# Minibinder edits against a Rhodospirillales low-complexity protein

Target, possibly a single domain of the protein: MMPIQKLDHILKGHAKWLKGDRDGVRAILDHADLSGADLRERDLRSISLREADLSQADLRGANLTDCNLSGADLRGANLDRAVLQQADISHADLRGAFLEGADLDGADIWRSNLFSAVISPAKLHRVLGCVDPKTH

Starting binder: MEEEIRERLFDIVADTAEDLYEKGASLEEILNELFDELEDFLEKIPDEYLEDVQDVIYEALSRVFEGYMSGQVENMIYHFIGVAIYNAKRSRR

The two are predicted to dock like this:
Amino acid sequence: MMPIQKLDHILKGHAKWLKGDRDGVRAILDHADLSGADLRERDLRSISLREADLSQADLRGANLTDCNLSGADLRGANLDRAVLQQADISHADLRGAFLEGADLDGADIWRSNLFSAVISPAKLHRVLGCVDPKTH
Amino acid sequence: MEEEIRERLFDIVADTAEDLYEKGASLEEILNELFDELEDFLEKIPDEYLEDVQDVIYEALSRVFEGYMSGQVENMIYHFIGVAIYNAKRSRR
């Protein structure tokens, strides 16, 4: 896993970037090993996490609006209450991810693996814009 | 939906799922294989038939897993149906 001090430094630069500070640098964490990372409640808007390892990461309440998570490993990640509006999560592996409380409005989930994600079928289908499934 | 199309969809799903199940594949492995096999078929299906498609896929998979159905298995089947339709329809863009 990426050293916590390096991650914190990158995210401080990202926070400045979000405010429009001249010293800010958008975080590019593509391919980063963030497995098991504690990212709760973090402001991660517009971050790049392409093909990052976020397996088992704690993302509860994180703001991931407009982020790029394409191809990311999110297996078992906790995304409860995370905001993923307009996020690119295409090709992501979401097996076992906790998504019931996530806000996925406008998210791109094309070719992501959601088969064993923890989310009710009704909510998932509403996010997908398809017909509500019959339940038994 | 036309009976011929319905029967073909059922056969694709049931035959593929049954074959892989007998070879020891997990539900997840079966769904991943079906995801790839069904993409072109689902892309061509008119939107008015999507409810029928859902019913056919559910019926075929539930027959294969009849003795092992649980809330979790059923959720995975419905997740698959939704994602498969979503992916197929998006590829038309």

All structures and outcomes here were computed rather than measured, and real binding may differ.

## Helix 4 and the loops around it

Round 1 put isoleucine in place of the binder's Val73, in helix 4. The variant's predicted affinity fell sharply. Val73 had no stable target contact, and the variant could not be placed reliably, so contacts did not explain the loss.

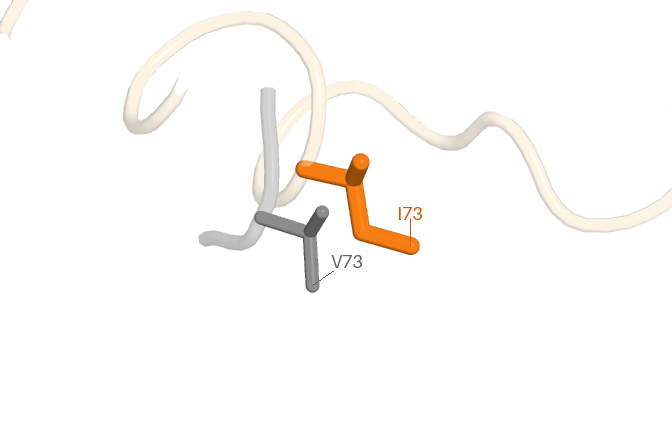
Isoleucine (orange) in place of Val73 (gray), with no target residue (blue in other close-ups) near enough to draw. Dashes in these pictures mark polar contacts in a single prediction; a bond that most other predictions lack is treated as absent in the text.

Round 2, methionine in place of the binder's loop residue Arg90, was expected to weaken binding. Arg90 had formed a salt bridge with target Asp108 and rested against Trp110. The variant's pose was uncertain, but an uncharged methionine could not have kept that bridge.

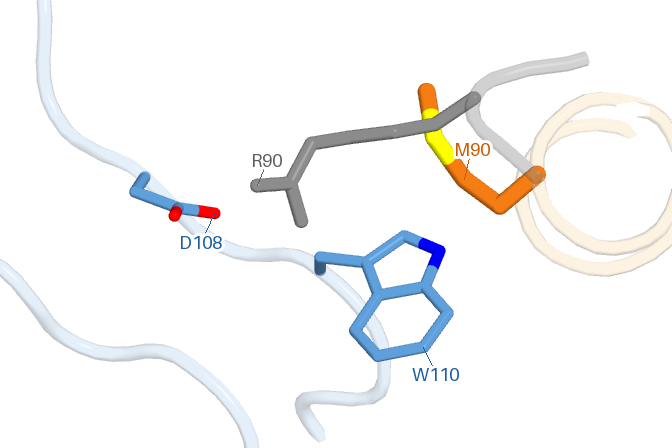
Methionine in place of Arg90, with target Asp108 and Trp110.

Round 3 combined glutamine in place of His79 with phenylalanine in place of Asn87, both in helix 4. For predicted binding, the pair was highly detrimental. Both original residues had hydrogen-bonded to the target's backbone: His79 at Leu114, Phe115 and Ile119, and Asn87 at Trp110 and Arg111. No dependable pose emerged, and neither edit could be blamed alone.

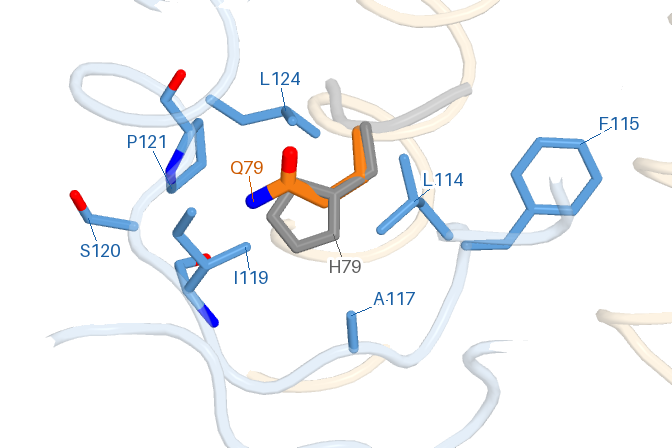
Glutamine in place of His79, overlaid on the earlier pose, near target Leu114, Phe115, Ile119 and Pro121.

In round 4, the binder took on glutamate in place of Tyr68, and its modelled engagement was enhanced. Neither residue at this loop position touched the target consistently, leaving the gain unexplained. This variant replaced the starting design as the incumbent, the best design so far.

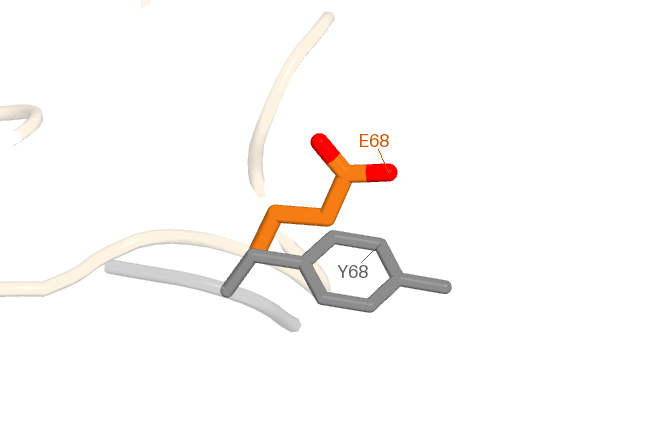
Glutamate in place of Tyr68, with no target residue close enough to show.

## The charged patch at target Asp108 and Arg111

With arginine in place of Glu39 and lysine in place of Arg90 in round 5, predicted binding went down steeply. In helix 2, a salt bridge to target Arg111 gave way to two neighbouring positive charges. Binder Lys90 still touched target Trp110 but lacked the bridge to Asp108. Either disruption could have contributed.

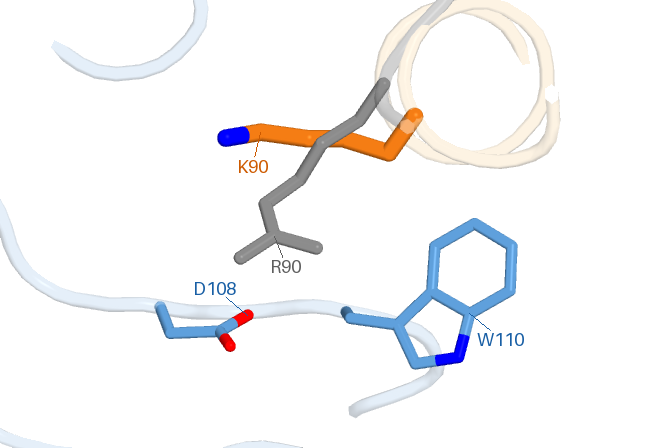
Lysine in place of Arg90, with target Asp108 and Trp110.

## Helices 3 and 4 along the target

Adding tyrosine in place of Gly82 in round 6 made computed binding weaker. This helix 4 glycine had only grazed target His125, Leu128 and Cys130, whereas the ring lay against Pro121, His125 and Cys130. Losses elsewhere, including binder Glu28's hydrogen bond to target Asn113, may have outweighed the added packing.

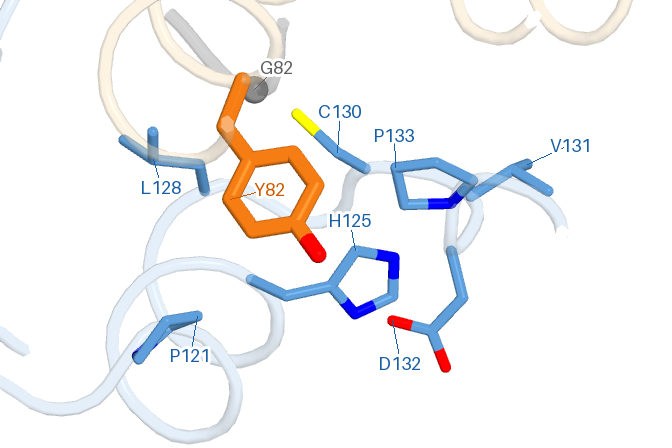
Tyrosine in place of Gly82, near target Pro121, His125 and Cys130.

Round 7 put glutamine in place of Tyr78 in helix 4, and predicted affinity decreased. Glutamine kept the contacts with target Pro121, His125 and Pro133 but lost a hydrogen bond to the Lys134 backbone. Binder Glu51's salt bridge to that lysine also disappeared, suggesting a looser hold on the target's tail.

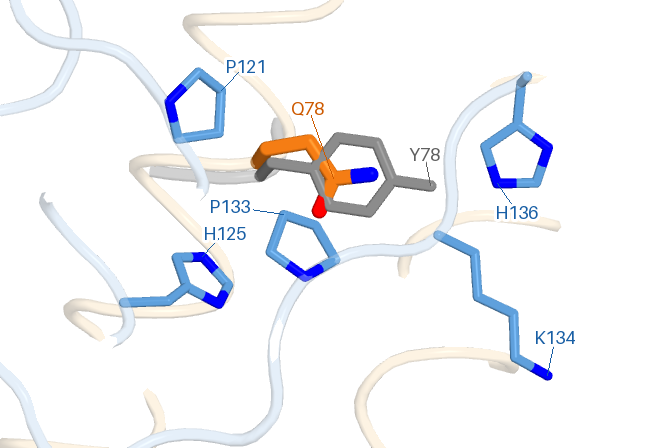
Glutamine in place of Tyr78, near target Pro121, Pro133 and Lys134.

Round 8, leucine in place of Gln54 in helix 3 and tryptophan in place of Tyr86 in helix 4, was expected to weaken binding greatly. The original residues had hydrogen-bonded to the target backbone at Asp132 and Ile109, respectively. Lost bonds or extra bulk may have mattered, but the variant had no trustworthy pose.

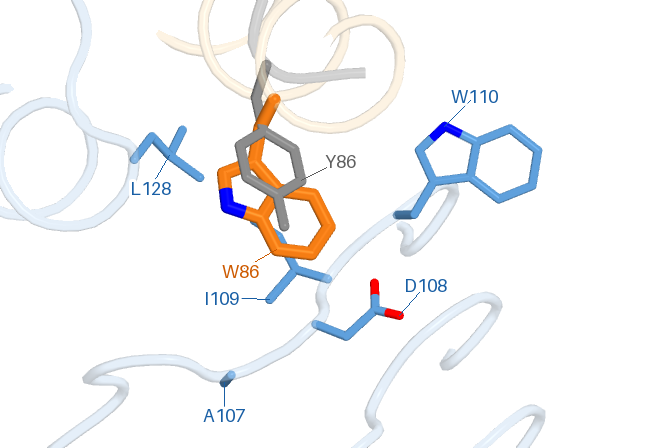
Tryptophan in place of Tyr86, overlaid on the earlier pose, near target Ile109, Trp110 and Leu128.

For modelled binding, round 9's arginine in place of Gly82 was severely detrimental. The binder found no clear placement. A long, charged side chain may have been hard to accommodate beside target His125, Leu128 and Cys130.

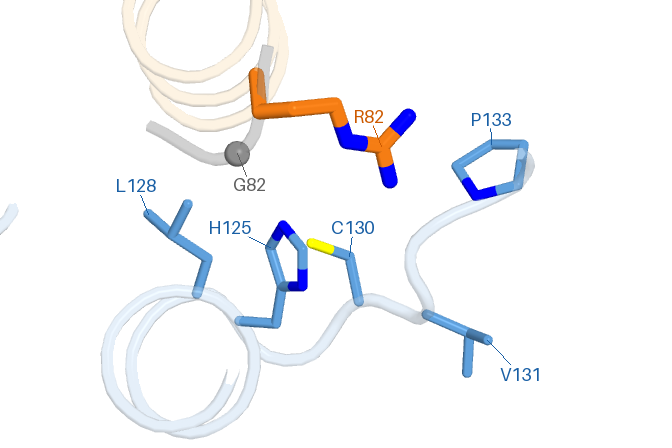
Arginine in place of Gly82, near target His125, Leu128 and Cys130.

## Around target Arg95 and Phe115

When the binder took on tyrosine in place of Glu28 in round 10, its predicted engagement was badly impaired. This helix 2 glutamate had made a salt bridge with target Arg95 and a hydrogen bond with Asn113. Losing the charge was a plausible cause, though the new pose was unresolved.

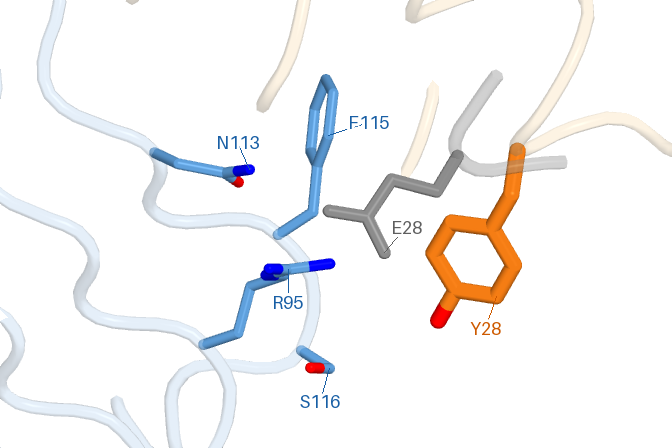
Tyrosine in place of Glu28, near target Arg95, Asn113 and Phe115.

With glutamate in place of Met76 in round 11, predicted binding went up substantially. The helix 4 methionine had leaned on target Phe115 and Ser116. Glutamate kept the Phe115 contact and hydrogen-bonded to the Ser116 backbone, while binder Leu27 and Glu28 also settled against that phenylalanine. The new bond and packing apparently outweighed the contacts that helix 2 lost elsewhere. The incumbent now carried Glu68 and Glu76.

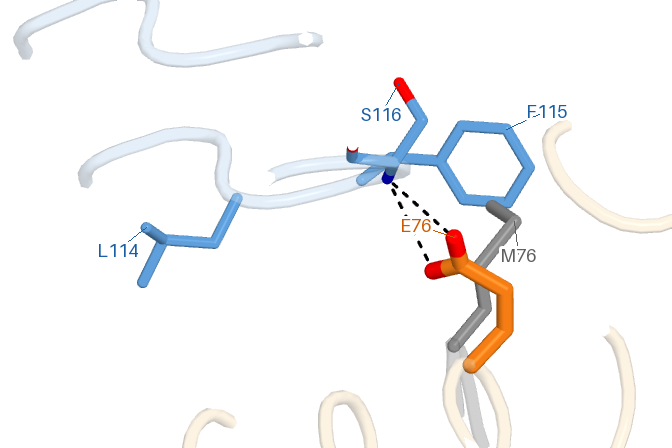
Glutamate in place of Met76, with target Leu114, Phe115 and Ser116.

## Helix 3 at target Val131

Adding proline in place of Glu51 in round 12 made little difference to computed binding. Proline often disturbs helices, but here it touched target Val131 as glutamate had, perhaps explaining the tolerance. The edit was not kept.

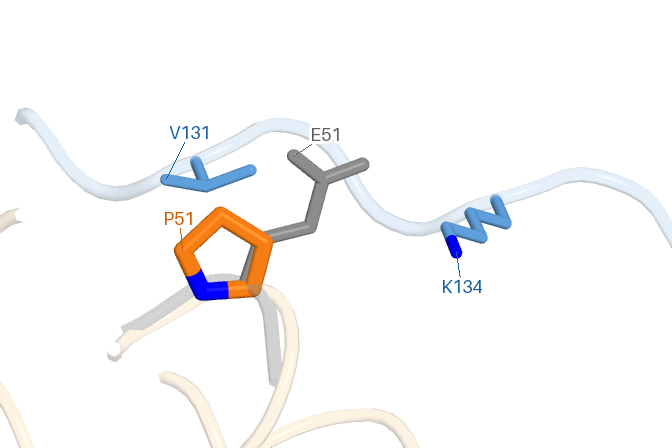
Proline in place of Glu51, with target Val131 and Lys134.

## The contact face of helix 4

Round 13 put asparagine in place of His79, and predicted affinity was roughly maintained. The smaller residue stopped packing against target Ile119 but kept the bond to its backbone and the contacts with Pro121 and Leu124. That bond seemed to matter more than the ring. The incumbent retained histidine.

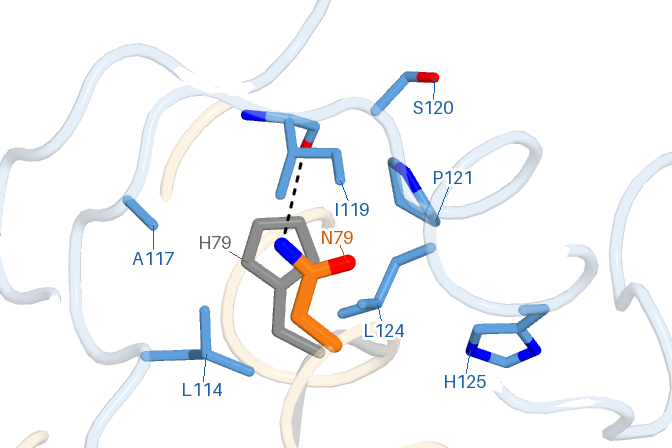
Asparagine in place of His79, near target Ile119, Pro121 and Leu124.

Round 14, phenylalanine in place of Tyr86, was expected to weaken binding. The ring still sat against target Ile109, Trp110 and Leu128, but the hydrogen bond to the Ile109 backbone was gone. Since only a hydroxyl had been removed, that bond was the likely difference.

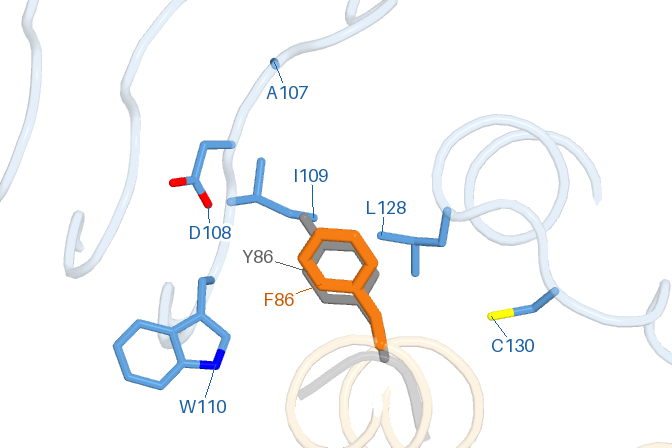
Phenylalanine in place of Tyr86, near target Ile109, Trp110 and Leu128.

For predicted binding, round 15's tryptophan in place of Asn87 was strongly detrimental. It touched target Trp110 but lost asparagine's hydrogen bonds at Trp110 and Arg111, and binder Val83 parted from target Leu114. The site appeared to suit a compact polar residue.

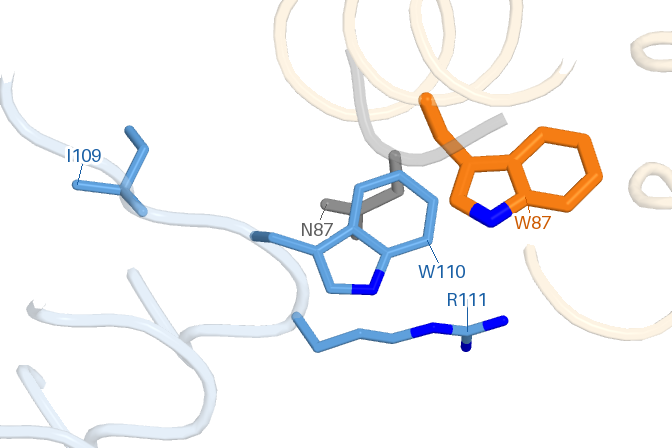
Tryptophan in place of Asn87, with target Ile109, Trp110 and Arg111.

In round 16, the binder took on tyrosine in place of Gly82 and methionine in place of Val83, and its modelled engagement was enhanced. Where glycine had offered little, tyrosine met target Pro121, Leu124 and His125. Methionine kept valine's contact with target Leu114 and also reached Leu128. Both edits joined the incumbent.

Tyr82 alone had been unfavorable in round 6, so its effect may depend on Met83 or the intervening Glu76 edit. Met83 was never tested alone, leaving the credit unassigned.

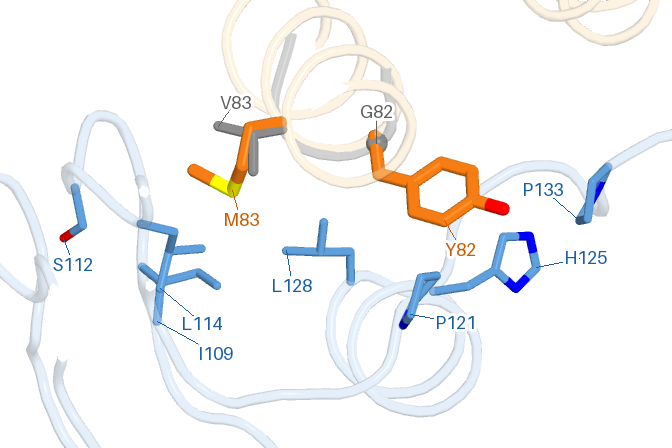
Tyrosine in place of Gly82 and methionine in place of Val83, near target Leu114, Pro121, His125 and Leu128.

## Polar contacts of helices 2 and 4

With aspartate in place of Glu39 in round 17, predicted binding stayed about level. The shorter acid preserved the salt bridge to target Arg111, suggesting that charge mattered more than reach. The incumbent kept Glu39.

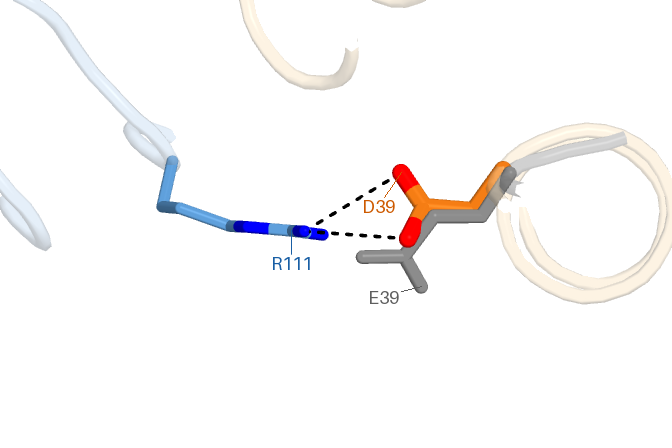
Aspartate in place of Glu39, with target Arg111.

Adding glutamine in place of Glu28 and phenylalanine in place of Tyr86 in round 18 made computed binding far weaker. The edits removed the charge that paired with target Arg95 and the hydroxyl that bonded to Ile109, and no reliable pose remained. Phe86 had already been unfavorable alone, but Gln28's share was unknown.

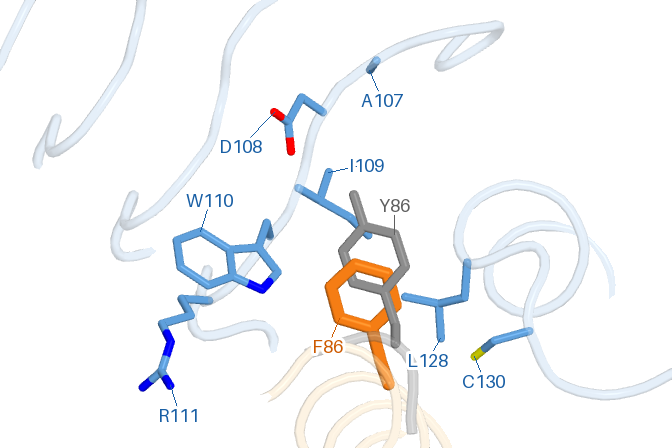
Phenylalanine in place of Tyr86, near target Ile109, Trp110, Arg111 and Leu128.

## The whole interface

The best design came from round 16 and carried Glu68, Glu76, Tyr82 and Met83. It was predicted to bind far better than the start, with a confidently modelled interface.

Final binder: MEEEIRERLFDIVADTAEDLYEKGASLEEILNELFDELEDFLEKIPDEYLEDVQDVIYEALSRVFEGEMSGQVENEIYHFIYMAIYNAKRSRR

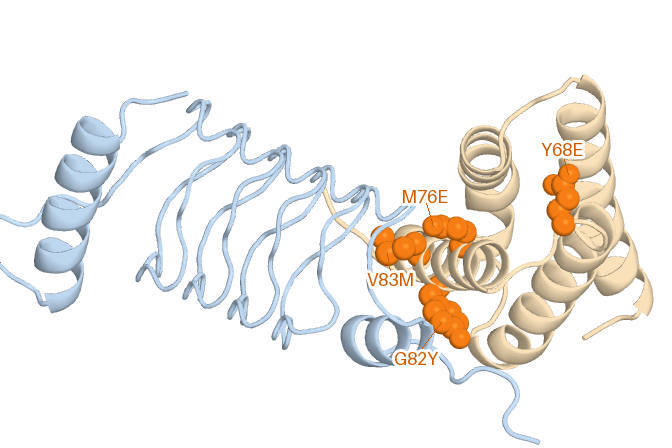
The final complex, with the target pale blue, the binder pale orange and side chains changed from the start as orange spheres.

The predictions favored a helix 4 that hydrogen-bonds to the target's backbone: glutamate at binder position 76, histidine or asparagine at 79, tyrosine at 86 and asparagine at 87. Around those bonds, they favored binder Tyr78 and the Tyr82–Met83 pair covering the hydrophobic surface of target Leu114, Pro121, Leu124 and Leu128.

On helix 2, they favored acids at 28 and 39 facing target Arg95 and Arg111, with binder Leu27 and Leu31 against target Phe115. Arginine was preferred at binder position 90 beside target Trp110, although binder Arg92 held the bridge to target Asp108 in the final model. Glutamate at binder position 68 helped without a steady contact.

The predictions argued against removing or reversing those charges, dropping the Tyr86 hydroxyl, or giving the binder a large aromatic at 87, arginine at 82 or isoleucine at 73.